# Side-chain swaps in a nanobody against a BrnT family toxin

The target, a bacterial BrnT family toxin: MARFEFDEDKSKANQEKHGIDFLVAQELWEDTDLLEIQAKSNDELRFLVIGIIGAIHWSAVITYRNESIRLISVRRARKKEIALYES

The starting binder, a nanobody (VHH): QVQLVESGGGSVQAGGSLRLSCAASGRTNRINVMAWFRQAPGKERENVAVIRLLDDSTYYAESVKGRFTISRDNAKNTVYLQMNSLKPEDTAVYYCAASKLRLTNVGDPNSYDYWGQGTQVTVSS

A model of the two together, with the target as the first chain:
């Protein structure tokens, strides 16, 4: 099981804005078809992770910190992200 | 899903060379890291070499540095392990592995999602 870290206040804000907190978002890593691609960033290497929880596609922005995955934001996947995941 | 198929194993005398190949097929856009592991009889599977596919950065186990080289062919979804100056202690089954993720610990076999069947390398004195 991967180790996760995140800012608790950002997790709460993410729940309010997008309907998912960062504890539940960790279930994305149970998706056997999870897709990870590099995301643009100004100051550190970030990745976009696209996957499914239940019947809903989600997109998470993450970075890698030492031995952990740091969750930055999570939202429902956009149409083009779903198409990439399905390709 | 992703399938990995190794080839190129065999028997050589100490000091010889072998080149292993690992061809990936299926949903290869899921692969972010590829690696070679090996397992000698009675020992645990150990990492040998790793390549990250985004930037071709590599990692080698200390025991093979300077002798083994991991590389890939972008057009063929294939990684290679060039093994030079082989020693009897290199005798093992060599496995190709791949991960969906960039990984925080590239040496941990439990972090890899896909595995090949293995190919035997035997180095005689």
């Amino acid at each position: 099981m991967a180790r996760f870290e995140f800012d608790e206040d950002k997790s709460k804000a993410n729940q309010e804005k997008h309907g998912i907190d960062f504890l539940v978002a960790q279930e994305l890593w149970e998706d056997t078809d999870l897709l990870e691609i590099q995301a643009k960033s100004n100051d550190e290497l970030r990745f976009l992770v696209i996957g499914i929880i239940g019947a809903i596609h989600w997109s998470a922005v993450i970075t890698y910190r030492n031995e952990s995955i740091r969750l930055i934001s999570v939202r429902r996947a956009r149409k083009k992200e779903i198409a990439l995941y399905e390709s | 899903q992703v399938q990995l198929v190794e080839s190129g194993g065999g028997s050589v005398q100490a000091g010889g060379s072998l080149r292993l190949s690992c061809a990936a097929s299926g949903r290869t856009n899921r692969i972010n890291v590829m690696a070679w592991f090996r397992q000698a009889p009675g020992k645990e599977r150990e990492n040998v070499a790793v390549i990250r596919l985004l930037d071709d950065s590599t990692y080698y186990a200390e025991s093979v540095k300077g002798r083994f080289t991991i590389s890939r062919d972008n057009a063929k979804n294939t990684v290679y392990l060039q093994m030079n100056s082989l020693k009897p202690e290199d005798t093992a089954v060599y496995y190709c592995a791949a991960s969906k993720l960039r990984l925080t610990n590239v040496g941990d076999p439990n972090s890899y999602d896909y595995w090949g069947q293995g190919t035997q390398v035997t180095v005689s004195s």

The site spans the target's strand residues L35, E36, Q38, F47 and Y64, helix residues W29 and L84 to E86, and loop residues D31 to L34, L45 and S87. The binder meets it with its three variable loops, CDR1, CDR2 and CDR3. Numbering is sequential along each chain and follows no antibody scheme.

Every structure and outcome here is computed, and no binding has been measured. Each design makes one swap in the template, the best binder so far, which at first is the starting nanobody.

## N32R

Binder N32, in CDR1, hydrogen-bonds to the backbone of target E36. What happens with a long, positively charged arginine in its place?

The design ranks worse than the template and has no reliable predicted pose. Opposite charges might seem a natural match, but the original bond is to the glutamate's backbone, and arginine is probably too long to reproduce it.

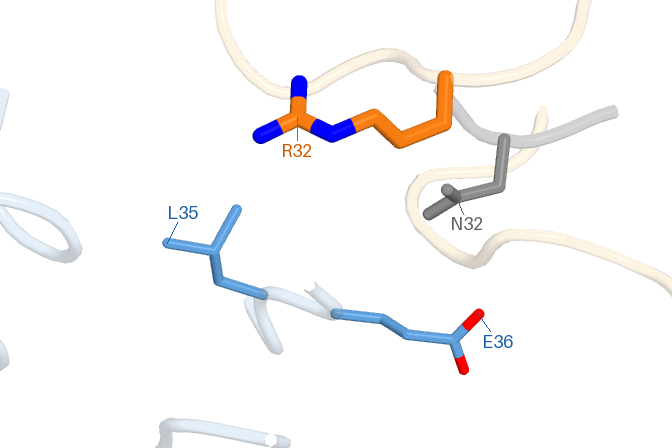
Binder swap N32R, with the old side chain in gray, the new one in orange, and target L35 and E36 in blue. The close-ups each come from a single predicted structure, whose polar contacts are dashed; the text follows the consensus of the predictions, so the two can differ.

## L101N

In CDR3, binder L101 rests against target W29 and E36. Can asparagine, similar in size but polar, stand in for it?

This swap ranks worse, and the binder's placement becomes uncertain. An amide is likely a poor substitute for a hydrocarbon side chain beside the tryptophan ring.

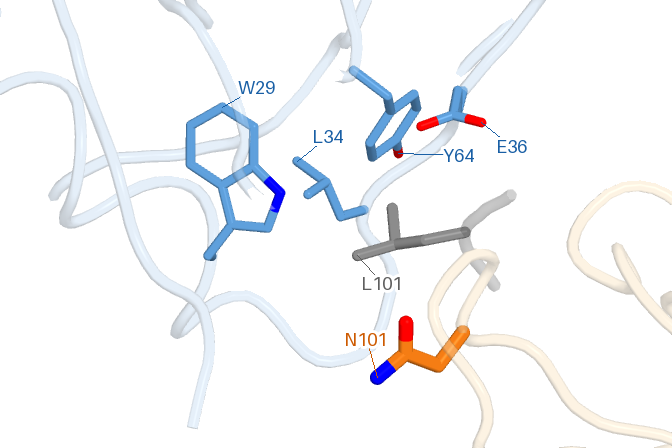
L101N in the binder, near target W29, L34, E36 and Y64.

## L101Y

What if the same leucine, lying against target W29 and E36, becomes an aromatic tyrosine?

Tyrosine also ranks worse than the template, with no dependable pose from which to read contacts. Its rigid ring may not fit a space that suits a branched leucine.

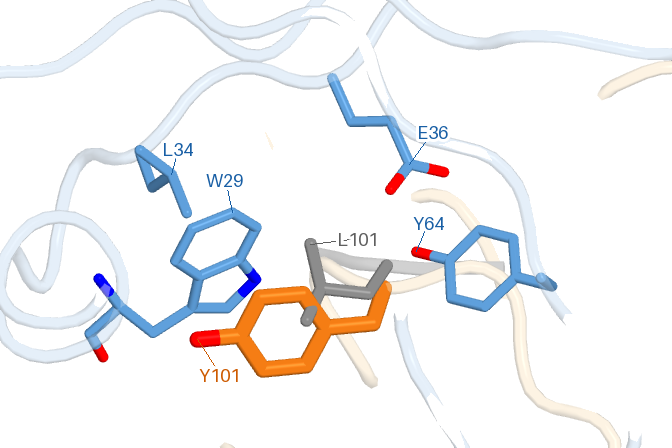
L101Y in the binder, with target W29, L34, E36 and Y64.

## R30I

Binder R30, in CDR1, hydrogen-bonds to the backbones of target D33 and Y85 and leans on target D33 and L35. How does nonpolar isoleucine fare here?

It ranks far worse, and the prediction settles on no clear arrangement. Isoleucine's side chain cannot donate hydrogen bonds, so a bridge between separate stretches of the target is presumably lost.

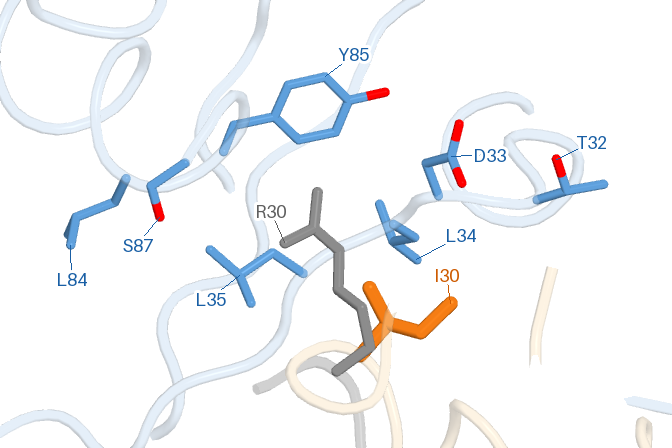
Binder swap R30I among target residues including D33, L35 and Y85.

## R30L

Leucine branches farther from the main chain than isoleucine. Can it replace binder R30, which touches target L35 and bonds to the backbones of target D33 and Y85?

The design ranks far worse than the template and cannot be placed with confidence. A different nonpolar shape apparently does not make up for arginine's polar tip.

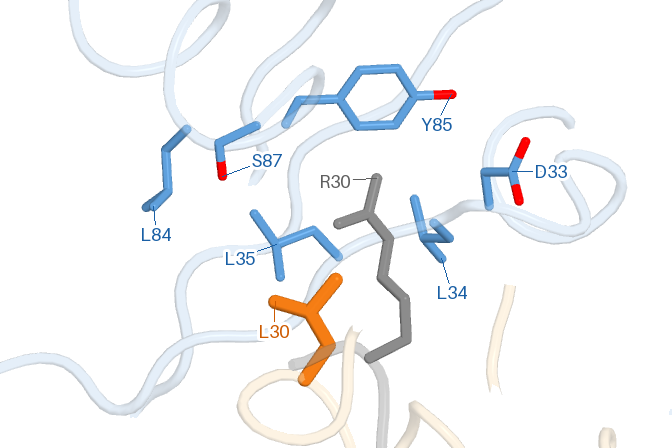
Binder swap R30L beside the target's D33 to L35, L84, Y85 and S87.

## T104W

Binder T104, in CDR3, lies against target Y64, N66, E67 and S68. What does the much broader surface of tryptophan do?

With tryptophan the design ranks worse, and its pose is in doubt. The large ring may be hard to accommodate along this mostly polar stretch.

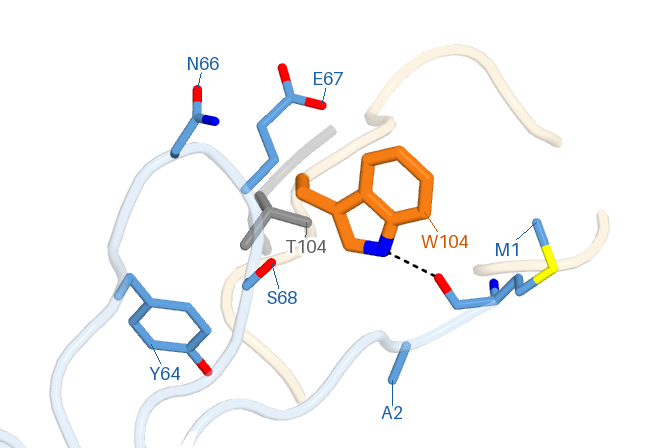
T104W in the binder, with target residues including Y64, N66, E67 and S68.

## R30P

Binder R30 reaches from CDR1 to the target backbone at D33 and Y85. What follows if proline, which stiffens a loop, takes over?

The result ranks far worse, with no trustworthy pose. Proline cannot supply arginine's hydrogen bonds, which is the likely cost, and it may also bend the loop.

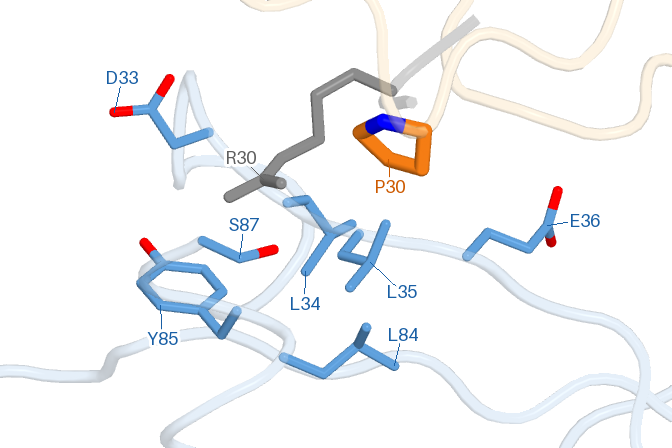
Binder swap R30P laid onto the template's pose, near target D33, L35 and Y85.

## N32M

Could flexible, nonpolar methionine serve in place of binder N32, which bonds to the backbone of target E36?

Methionine ranks worse, so the starting nanobody remains the template. The modelled complex is too uncertain to show new contacts, but losing a short polar side chain is a plausible cause.

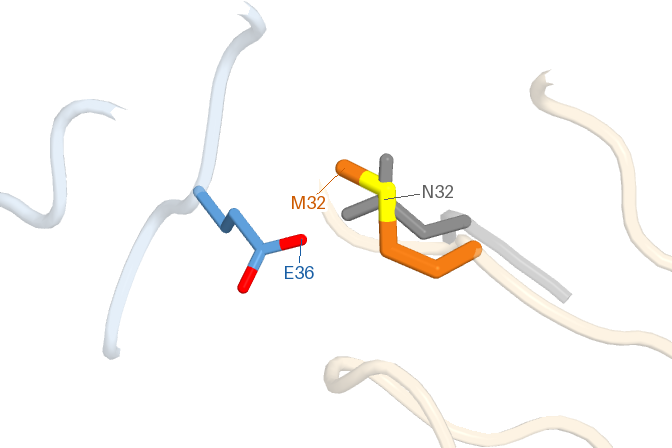
N32M in the binder, next to target E36.

## R102Y

Binder R102, in CDR3, hydrogen-bonds through its own backbone to target E36 and lies against target F47 and Y64. How does tyrosine compare?

This design ranks far better and becomes the template. Binder Y102 keeps the backbone bond and the aromatic neighbours, and also reaches target L45. An uncharged ring probably suits this largely hydrophobic patch better than arginine does. Meanwhile binder T104 loses touch with target Y64, E67 and S68, which suggests that those contacts are dispensable.

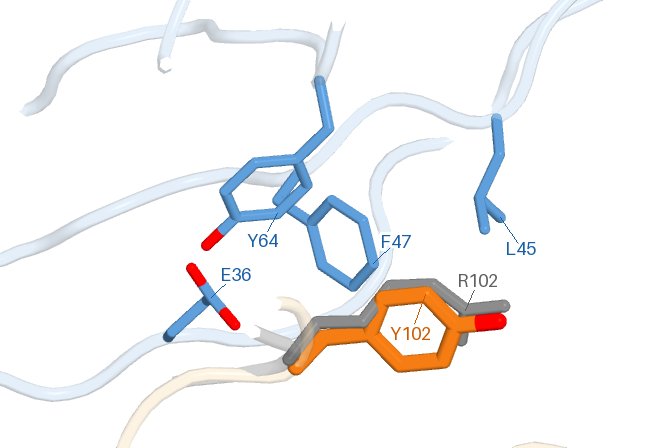
Binder swap R102Y, with target E36, L45, F47 and Y64.

## N29V

In the template, which now carries Y102, binder N29 of CDR1 only grazes target L35, L84 and S87. What does valine do there?

The swap ranks far worse and leaves the pose unresolved. Such light contacts do not explain so large a drop. Asparagine may help shape CDR1, since it can adopt backbone angles that valine resists.

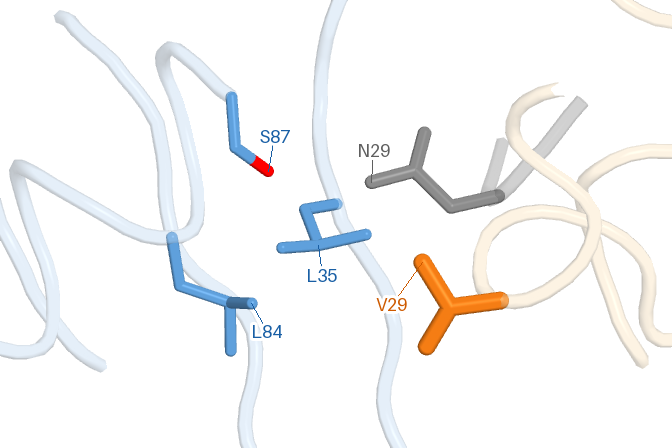
N29V in the binder, near target L35, L84 and S87.

## Y102G

Binder Y102 covers target L45, F47 and Y64 while its backbone bonds to target E36. What happens when glycine removes the side chain?

Glycine ranks far worse than the template. Its backbone still bonds to target E36 and now also to target Y64, but the packing is gone. The ring's contact with the hydrophobic patch therefore seems to matter more than an added hydrogen bond.

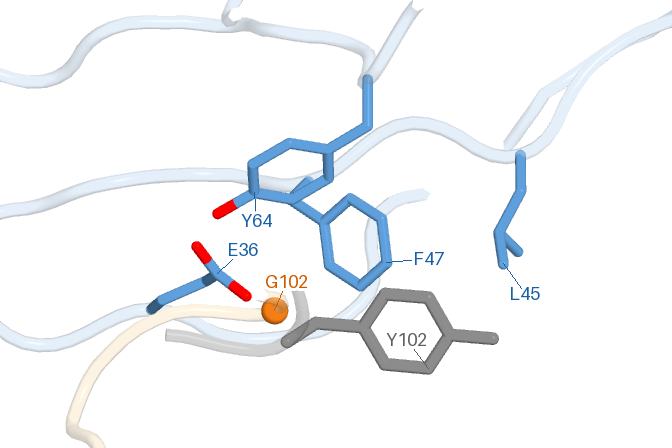
Binder swap Y102G, facing target E36, L45, F47 and Y64.

## L101N alongside Y102

In the present template, binder L101 sits against target W29. How does asparagine fare now that tyrosine is next door?

Once again it ranks worse. Binder N101 loses the contact with target W29 and merely brushes target E36 and Y64. This supports the idea that leucine's fit against the tryptophan matters in either template.

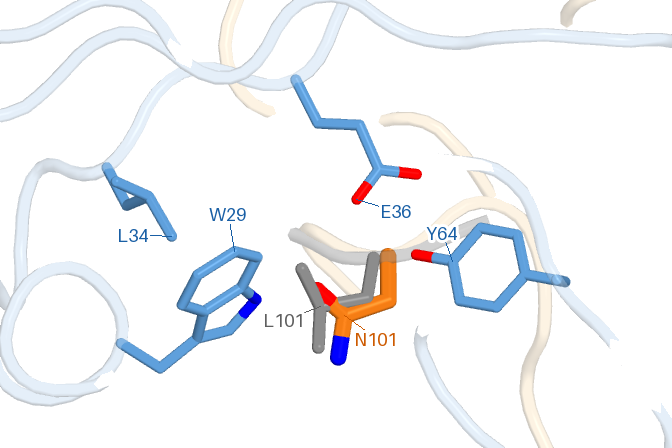
Binder swap L101N, shown with target W29, L34, E36 and Y64.

## R30G

Binder R30 still bonds to the backbones of target D33 and Y85, and here it presses against target L35 and Y85. Can small, flexible glycine take its place?

The design ranks far worse, and no convincing pose emerges. Glycine adds no bulk, so crowding alone is unlikely to explain the losses at this position. The missing arginine contacts are the more probable common cause.

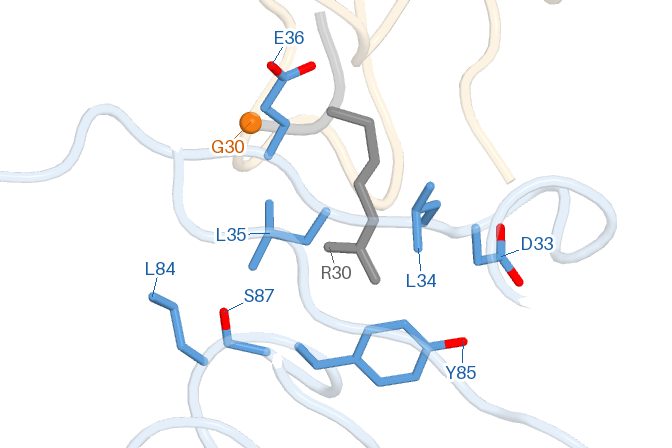
R30G in the binder, with target residues including D33, L35 and Y85.

## K100E

Binder K100, in CDR3, hydrogen-bonds to the backbones of target D31 and T32. What comes of reversing its charge with glutamate?

The reversal ranks far worse, with the binder's position left unclear. Lysine can donate hydrogen bonds to backbone carbonyls, whereas a charged glutamate side chain cannot. The target's acidic D31 and D33 may also repel it.

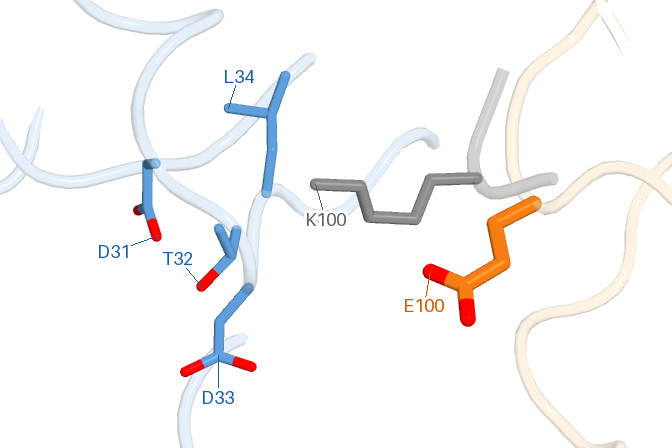
Binder swap K100E beside target D31, T32, D33 and L34.

## R30W

Tryptophan is large and carries a hydrogen-bond donor. Can it do the work of binder R30 against target L35 and the backbones of target D33 and Y85?

It too ranks far worse, and yields no reliable complex. Size and a donor are apparently not enough without arginine's flexible reach and charged tip.

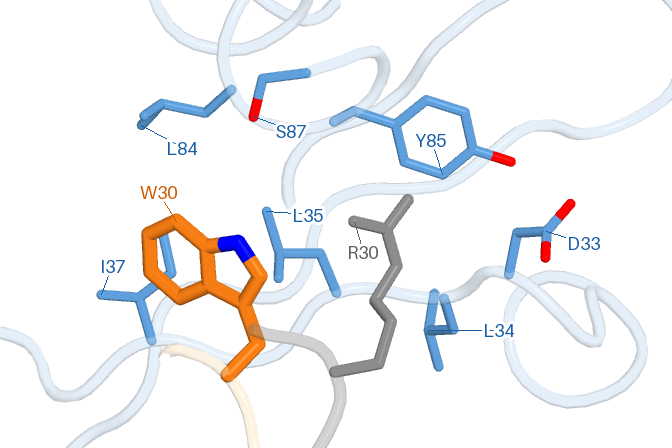
R30W in the binder, among target residues including D33, L35, I37 and Y85.

## N32S

What if binder N32, bonded to the backbone of target E36, shrinks to serine and stays polar?

Serine ranks worse than the template. It still hydrogen-bonds to target E36, though no longer to the backbone. Asparagine's length and amide geometry may be what allow it to meet the main chain.

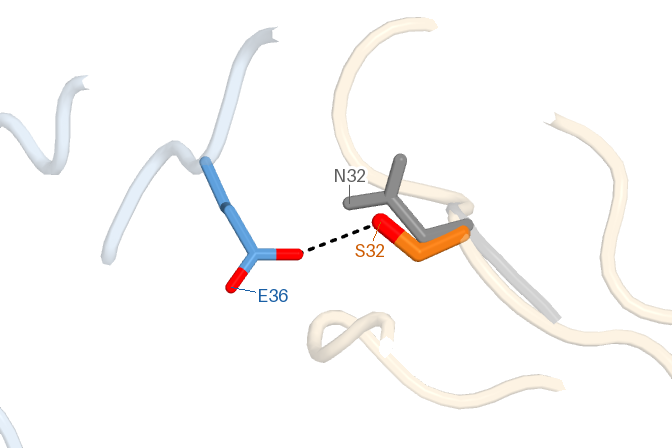
Binder swap N32S and target E36.

## N32Y

Tyrosine carries its hydroxyl on a large ring. How does it do in place of binder N32, the partner of the target's E36 backbone?

This design ranks far worse, and its pose cannot be trusted. The ring probably holds the hydroxyl too far out to restore the bond, and may crowd the target strand.

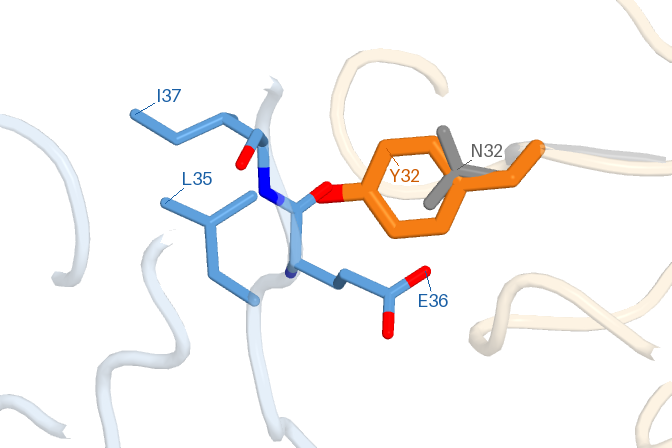
Binder swap N32Y laid onto the template's pose, with target L35, E36 and I37.

## L54R

Binder L54, in CDR2, nestles against target Q38, L45 and F47. What does arginine bring to this spot?

The swap ranks worse, so leucine stays. Binder R54 keeps the contact with polar target Q38 but loses target L45 and F47. As at binder position 102, a charged side chain seems less suited to this hydrophobic patch.

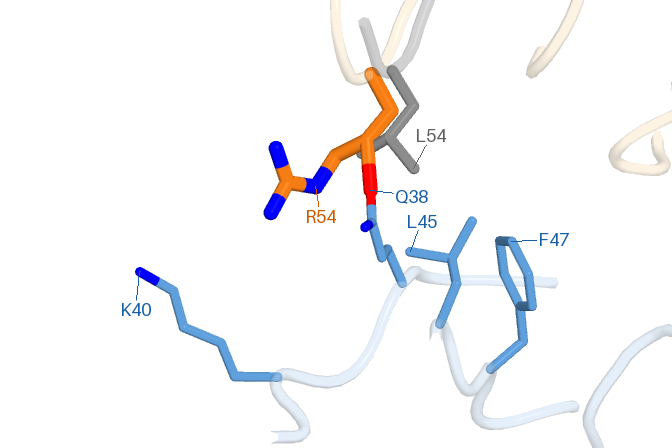
L54R in the binder, near target Q38, K40, L45 and F47.

## L103G

Binder L103, in CDR3, rests on target Y64 and E67. What is the effect of cutting it back to glycine?

The design ranks better and becomes the template. Binder G103 makes only glancing contact with target Y64, so the contacts do not account for the gain. Glycine's flexibility might let CDR3 settle more comfortably around binder Y102.

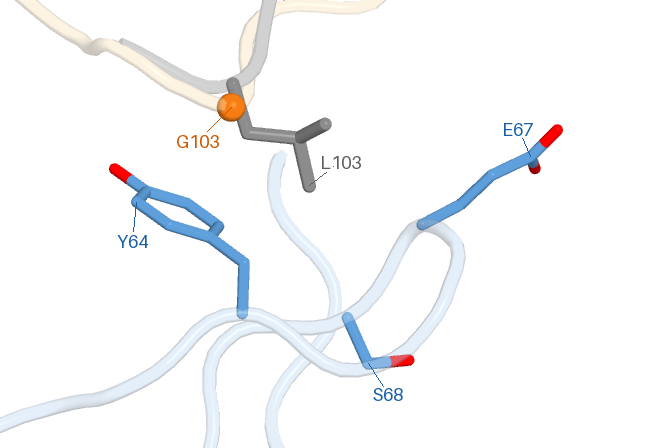
Binder swap L103G, with target Y64, E67 and S68.

## The final design: R102Y/L103G

The best design overall has this sequence: QVQLVESGGGSVQAGGSLRLSCAASGRTNRINVMAWFRQAPGKERENVAVIRLLDDSTYYAESVKGRFTISRDNAKNTVYLQMNSLKPEDTAVYYCAASKLYGTNVGDPNSYDYWGQGTQVTVSS

It ranks far better than the starting nanobody, and its interface is predicted with confidence. R102Y provides the large step, and L103G adds a further gain, tested only with Y102 present.

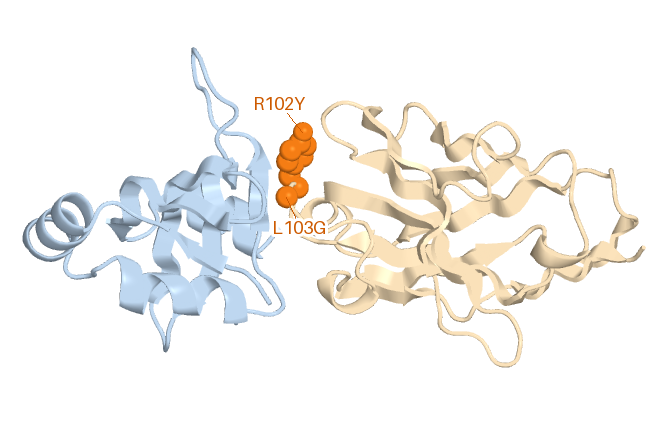
The whole final complex, with the target in pale blue, the binder in pale orange and the swaps R102Y/L103G marked by orange spheres.

## What this target wants from a binder

The predictions favor polar side chains that reach the target's exposed backbone. Binder R30 bridges target D33 and Y85, and every replacement tried ranks far worse. Binder K100 offers a positive donor to target D31 and T32, while binder N32 meets target E36 with a short amide. In the final model, binder N29 hydrogen-bonds to target S87. Binder R27 forms a salt bridge with target D33 and bonds to the backbones of target E86 and S87, although no swap tests its importance.

On the hydrophobic surface, the predictions favor tyrosine at binder position 102, over target L45, F47 and Y64. They favor leucine at binder position 54, on the edge of that patch, and at 101, against target W29. At binder position 103, glycine is preferred to leucine despite touching less.

The changes to avoid in the binder, on these predictions, are replacing R30 or N32, reversing the charge at 100, stripping the ring from 102, and placing arginine against the hydrophobic patch. Valine at 29, asparagine or tyrosine at 101, and tryptophan at 104 are also disfavored.